# Mutations in a minibinder against a BadM/Rrf2 family regulator

The target was a BadM/Rrf2 family transcriptional regulator from Rhodobacterales.

Target sequence: MHLTKFSDYALRVLMLAAAKDGERLTIEDTATVFGISQGHLKKVVLAMSRAGFLRGIKGRTGGYALALPPDEINLGAVLRITETEFSMFECVQNGGVCPIVGPCRLPAIGRKAVAAFLATFDQVTLADVALPKSAFALPDLDDGQVASGAKPKPASPLG

Starting binder sequence: MSAYERRFERVRRGLRDIADDPDNDEEDREWARRLLRNLELFPDDEGHVDAYERFLDAFDRRR

Structure prediction before any mutation:
């Protein structure tokens, strides 16, 4: 069992935004940090903005930043928005059919299990999992070890 | 009835109003439908009411 990519990416985006301490981030920078497609990140950032956890920044380049202090962002709340499928059993899902759904007790047990899962994250804020900005750096962020003694090149994409 | 039940119904109605209003962006309407489904699936989990009140507040501020 694992979180959806959407939820995983949402949590990563929020942690990076918290580490930037309110500074602007771009989709491009975020994609570079995590090695994730910009298309997926655009959907995640839009959703987090619509939920009030991020705010969009106007301008030609766009961008986003944290909309709330990290200690006001509950991770259980984030997951309740980003995980849109909490059915544990097919008979509870859209389109699911089961001949014993009436007397079956498994759906109620499944709902309790999901609630317990979410309750764990309800005890955790974004501040509780905050990391320093340097934790999100590329492998050579710590420029104390510059290969061949040269400065890192500015972005020269290919060639 | 209870304070919780009043909050639950307010959130349910708020999400339904977003979903049913054709003047809202389709993405907001789709999101509201999904959150409404989650809310109704776990009526005893106050965490959904808390989270979705925040979503409704953010929607109102954006508007």
């Amino acid at each position: 069992m694992h979180l959806t990519k959407f939820s995983d990416y949402a949590l990563r985006v929020l942690m990076l935004a918290a580490a930037k301490d309110g500074e602007r981030l771009t989709i491009e920078d975020t994609a570079t940090v995590f090695g994730i497609s910009q298309g997926h990140l655009k959907k995640v950032v839009l959703a987090m903005s619509r939920a009030g956890f991020l705010r969009g920044i106007k301008g030609r380049t766009g961008g986003y930043a944290l909309a709330l202090p990290p200690d006001e962002i509950n991770l259980g709340a984030v997951l309740r928005i980003t995980e849109t499928e909490f059915s544990m059993f097919e008979c509870v899902q859209n389109g699911g059919v089961c001949p014993i759904v009436g007397p079956c007790r498994l759906p109620a047990i499944g709902r309790k299990a999901v609630a317990a899962f979410l309750a764990t994250f309800d005890q955790v804020t974004l501040a509780d999992v905050a990391l320093p900005k340097s934790a999100f750096a590329l492998p050579d962020l710590d420029d104390g070890q510059v290969a061949s003694g040269a400065k890192p090149k500015p972005a020269s994409p290919l060639g | 009835m209870s304070a919780y039940e009043r909050r639950f119904e307010r959130v349910r109605r708020g999400l339904r109003d977003i979903a049913d209003d054709p003047d809202n962006d389709e993405e907001d309407r789709e999101w509201a439908r999904r959150l409404l489904r989650n809310l109704e699936l776990f009526p005893d989990d106050e965490g959904h009411v808390d989270a979705y009140e925040r979503f409704l507040d953010a929607f109102d501020r954006r508007r």

All structures and binding outcomes described here came from prediction, and none was measured.

Trial 1. In the binder's second helix, L to Y at position 35 left predicted binding about as it was. The tyrosine kept the leucine's packing against target I81 and added a hydrogen bond to its backbone. However, binder W31 lost its packing against target I81, as did binder Y52 against target R80, which may have offset the gain. The starting design remained the running best.

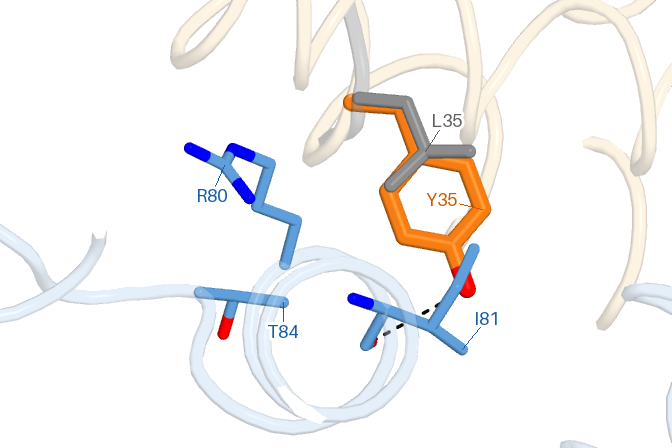
L to Y at position 35, with the old side chain in gray, the new one in orange, and target R80, I81 and T84 in blue. In every panel, a dashed line is a polar contact in that particular model; the description keeps to bonds found in a majority of the models.

Trial 2. The variant with F to E at position 55, in the third helix, was predicted to bind worse than the running best. The phenylalanine had rested on target R50 and A51, whereas the glutamate could not be placed reliably. A charged group probably suited this packing site poorly, despite the nearby arginine.

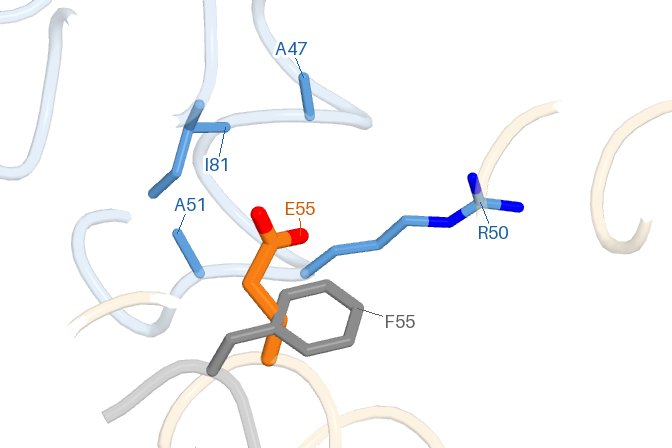
F to E at position 55, with target A47, R50, A51 and I81.

Trial 3. With Y to W at position 52 and A to P at position 58 introduced, predicted affinity fell sharply. The tyrosine had packed against target R80 and I81 and hydrogen-bonded to the R80 backbone, while the alanine had grazed target R50, A51 and G52. Neither replacement had a well-defined position. Proline may have disrupted the third helix and tryptophan may have been too bulky, but their effects were not separated.

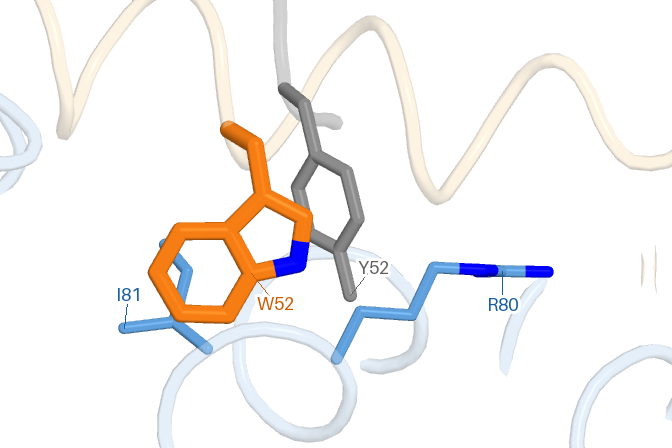
Y to W at position 52, with target R80 and I81.

Trial 4. The change from L to Q at position 35 seemed to hurt modelled binding. The leucine had lain against target I81, and the glutamine's placement was uncertain. Since tyrosine was tolerated here, the isoleucine probably needed a partner with a sizeable nonpolar surface.

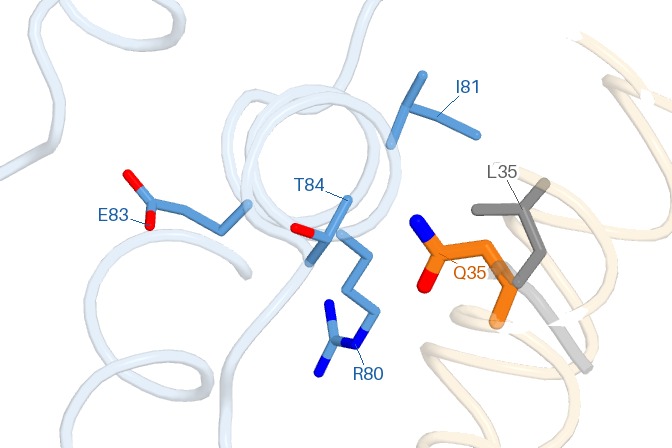
L to Q at position 35, with target R80, I81, E83 and T84.

Trial 5. The effect of Y to S at position 52 was to reduce predicted binding. No dependable arrangement emerged for the serine. Although it retained a hydroxyl, it was probably too short to reach the backbone of target R80 or to cover I81.

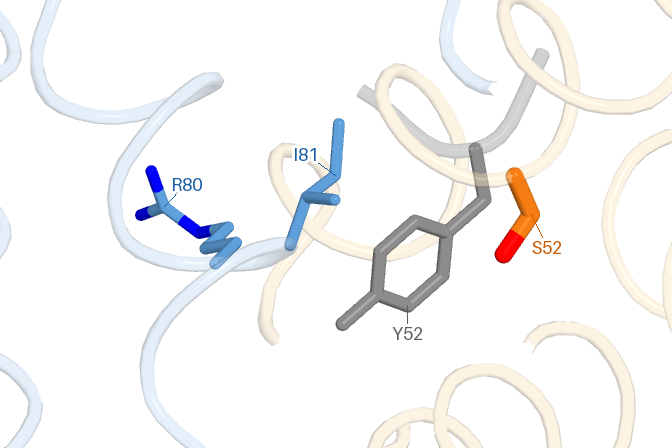
Y to S at position 52, with target R80 and I81.

Trial 6. At the same third-helix site, Y to N at position 52 weakened computed binding. The asparagine's contacts could not be established. Its amide can form hydrogen bonds, so this result, like that for serine, suggested that polarity could not replace the reach and packing surface of the tyrosine.

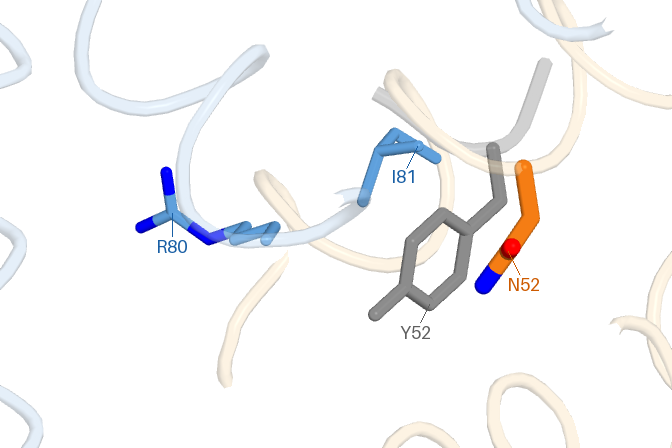
Y to N at position 52, with target R80 and I81.

Trial 7. The variant with W to A at position 31 and R to F at position 54 looked, in prediction, like a far better binder than the running best. The alanine gave up the tryptophan's packing against target F6, A47 and I81. The phenylalanine kept the arginine's contacts with target F53 and L68 and added G52, plausibly matching this nonpolar patch better than a charged side chain.

Elsewhere, binder R34 and R62 gained hydrogen bonds to the backbones of target I81 and R50, respectively. Binder A58 settled against target A51, and binder F55 lost its packing with target R50. Neither mutation could be credited alone, and both were carried forward.

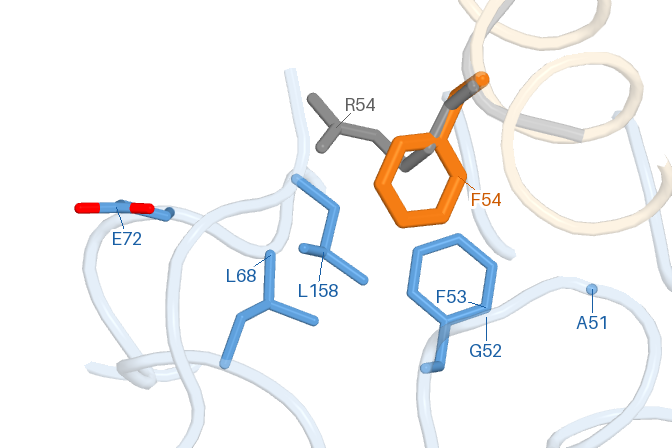
R to F at position 54, with target A51, G52, F53, L68, E72 and L158.

Trial 8. With D to S at position 28 and L to M at position 41 introduced into the second helix, predicted affinity fell. The aspartate's salt bridge and packing with target R50 gave way to a hydrogen bond from serine. The methionine packed against target S87, which the leucine had only brushed, and binder F54 reached target A51. The lost charge pair may have outweighed these additions, although neither mutation was tested alone.

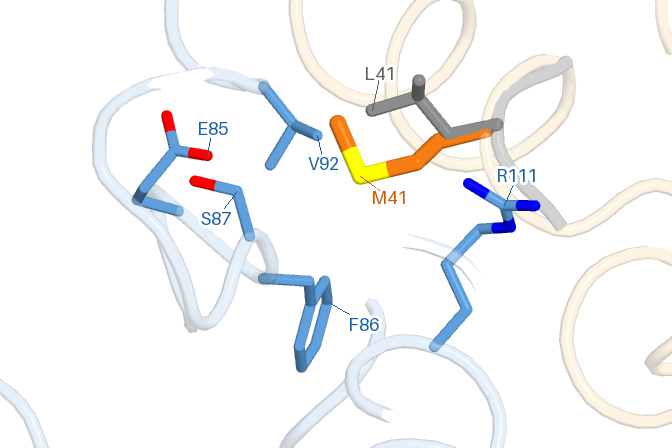
L to M at position 41, with target E85, F86, S87, V92 and R111.

Trial 9. The change from E to R at position 27 seemed to do little to predicted binding and was not kept. This second-helix residue lost its salt bridge with target R50 and brought a like charge near it, but gained packing against target L46. The new contact may have compensated, or binder D25 and D28 may have been sufficient partners for R50.

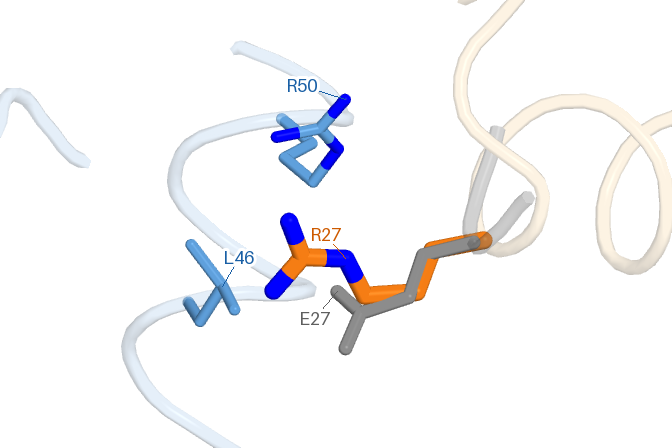
E to R at position 27, with target L46 and R50.

Trial 10. The net effect of G to Q at position 47 and F to W at position 55 was to leave computed binding about the same. The glutamine lay against target R80 and D122, where glycine had made only marginal contact with R80. The tryptophan kept the contact with target A51 and added I81, while binder L41 met target F86. The extra contacts brought no evident benefit, and neither mutation was retained.

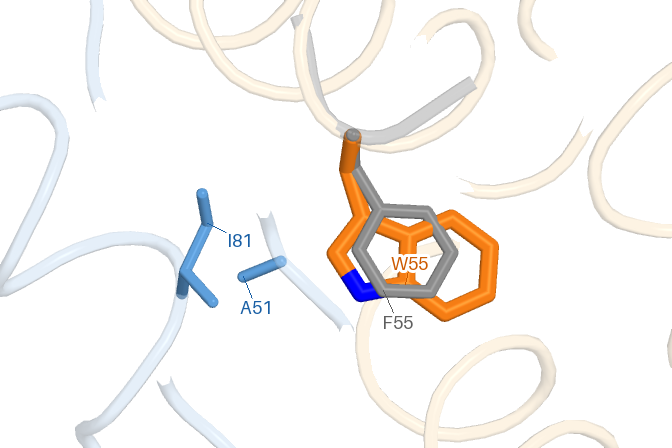
F to W at position 55, with target A51 and I81.

Trial 11. In the binder now carrying A31 and F54, L to Y at position 35 strengthened predicted binding. The tyrosine again added a backbone hydrogen bond to the packing against target I81. Binder E27 also gained packing with target R50, and binder F54 with target A51. The same mutation had been neutral in trial 1, so removing the bulky W31 may have made room around target I81. Y35 joined the running best.

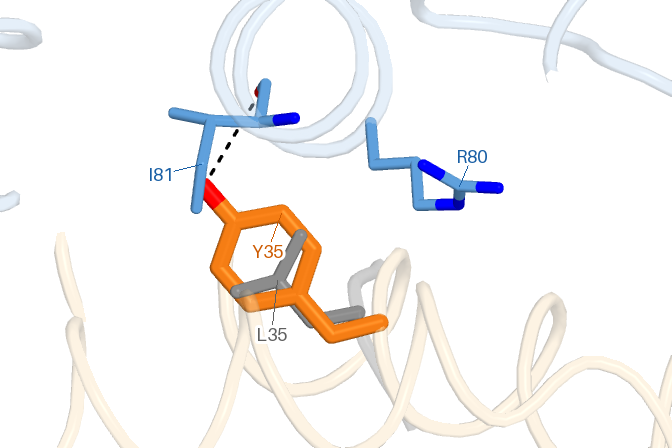
L to Y at position 35, with target R80 and I81.

Trial 12. The variant with F to T at position 54 was modelled as a worse binder than the running best. The ring had covered target A51, G52, F53 and L68, whereas threonine only skimmed A51. Binder F55 and A58 also lost their packing against target A51, and binder Y35 lost its hydrogen bond. A large side chain here appeared to help seat its neighbors.

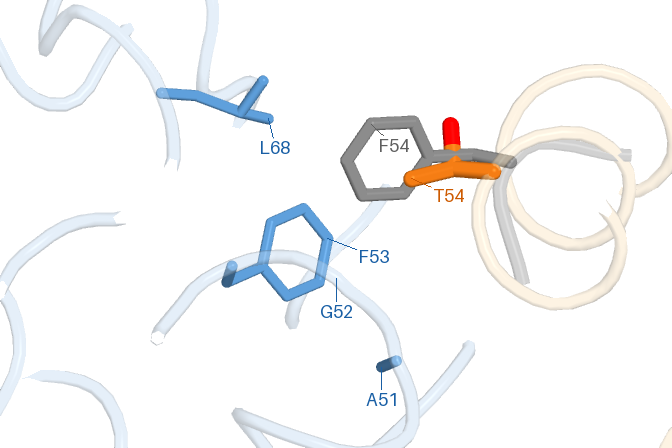
F to T at position 54, with target A51, G52, F53 and L68.

Trial 13. With F to N at position 55 introduced, expected affinity fell steeply. The side chain's packing moved from target A51 to I81. The hydrogen bond from binder Y35 disappeared, along with the packing of binder E27 against target R50 and binder F54 against target A51. Together with the glutamate and tryptophan variants, this pointed to a preference for a large hydrophobic ring.

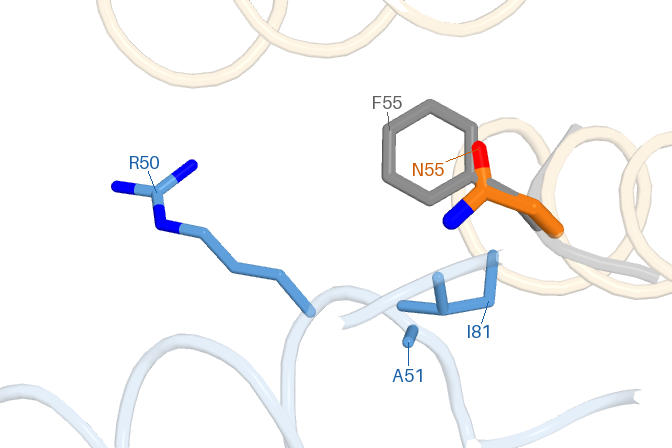
F to N at position 55, with target R50, A51 and I81.

Trial 14. The change from R to H at position 34, in the second helix, appeared to hurt predicted binding. Histidine preserved the packing against target T84 but not the hydrogen bond to the backbone of target I81, probably because it lacked arginine's reach.

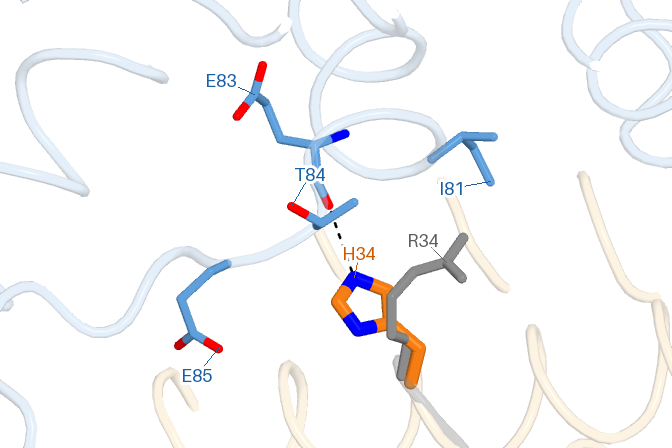
R to H at position 34, with target I81, E83, T84 and E85.

Trial 15. Together, R to Q at position 37 and Y to W at position 52 greatly reduced computed binding. Neither new side chain could be positioned with confidence. The arginine had made only glancing contact with target N94, so losing the tyrosine's fit against target R80 and I81 was the likelier cause. Trial 3 was consistent with this, although W52 was never tested alone.

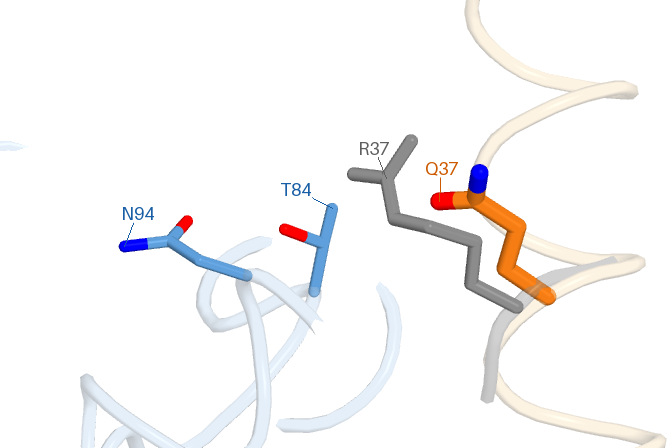
R to Q at position 37, with target T84 and N94.

Trial 16. In the third helix, A to L at position 58 greatly weakened predicted binding. Alanine had sat against target A51, while leucine only brushed target S49 through G52. Binder Y35 lost its hydrogen bond, and packing was lost between binder E27 and target R50 and between binder A51 and target A77. The larger side chain probably prevented the helix from approaching closely.

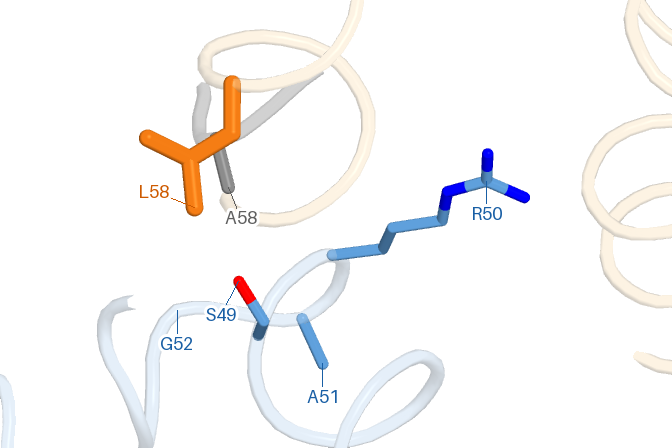
A to L at position 58, with target S49, R50, A51 and G52.

Trial 17. The variant with R to H at position 62, near the binder's C terminus, was predicted to bind far worse than the running best. The arginine had lain against target R50 and hydrogen-bonded to its backbone, whereas histidine made no persistent contact. Those interactions apparently mattered more than the repulsion between the arginines.

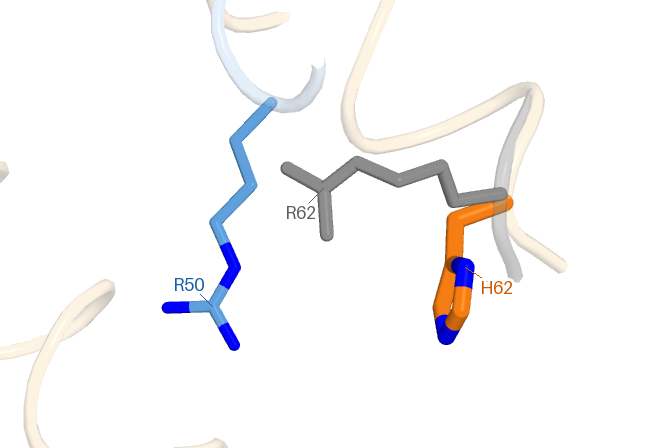
R to H at position 62, with target R50.

Trial 18. With A to S at position 51 introduced into the binder's third helix, modelled affinity fell. Both residues packed against target A77 and R80, so the contacts did not explain the result. Placing a hydroxyl in a tight space may have carried a cost.

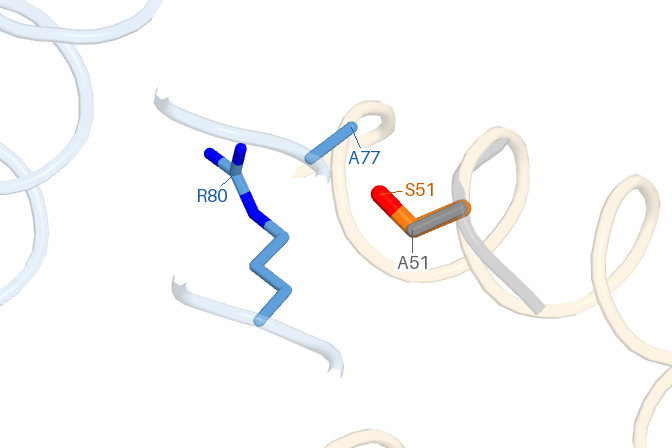
A to S at binder position 51, with target A77 and R80.

Trial 19. The change from H to F at position 48, early in the third helix, seemed to help predicted binding. Phenylalanine kept the histidine's packing against target R80 and F86 and also reached L118. The more hydrophobic ring probably suited the nonpolar surface of F86 and L118, and the mutation was kept.

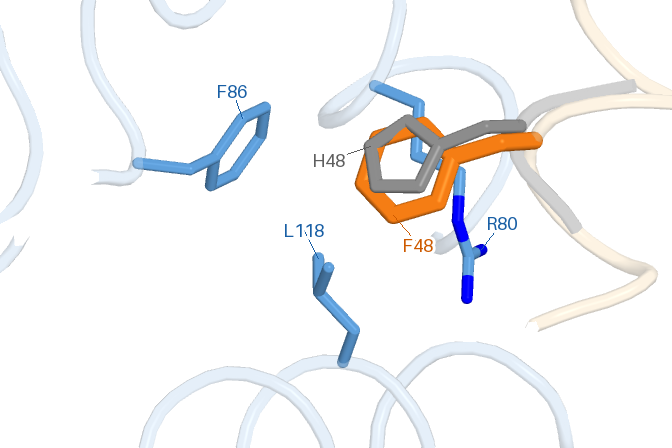
H to F at position 48, with target R80, F86 and L118.

The best design overall combined W to A at position 31, L to Y at position 35, H to F at position 48 and R to F at position 54. It was predicted to bind far better than the starting design, with a confidently modelled interface.

Final binder sequence: MSAYERRFERVRRGLRDIADDPDNDEEDREAARRYLRNLELFPDDEGFVDAYEFFLDAFDRRR

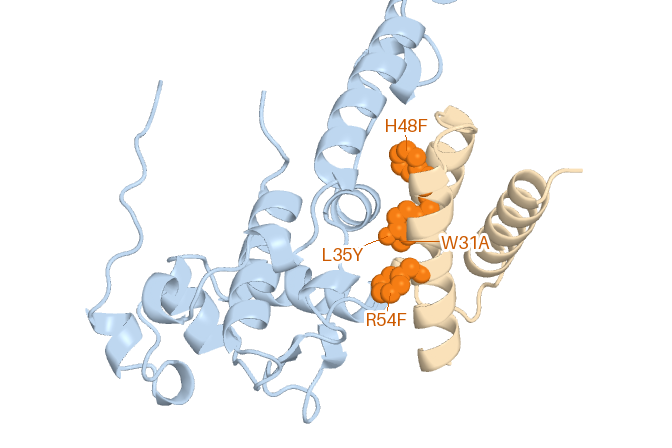
The final complex, with the target in pale blue, the binder in pale orange and the side chains that differ from the start as orange spheres.

Overall, the predictions favored hydrophobic rings along the binder's third helix: F48 against target F86 and L118, F54 against target G52, F53 and L68, and F55 against target A51 and I81. They also favored side chains long enough to pack while hydrogen-bonding to the target backbone: binder R34 and Y35 to I81, Y52 to R80, and R62 to R50. Y35 helped only once A31 and F54 were present. Salt bridges from binder D25 and D28 to target R50 and from binder D45 to target R80 persisted, as did the packing of binder N38 and F42 against target F86, although none of these was tested in isolation.

The predictions disfavored small or polar replacements for the rings at binder positions 52, 54 and 55, glutamine at 35, and histidine in place of arginine at 34 or 62. Tryptophan at 52, serine at 28 and proline at 58 also fared poorly, though only in paired mutations. At the close-fitting binder positions 51 and 58, alanine was preferred to every replacement tried.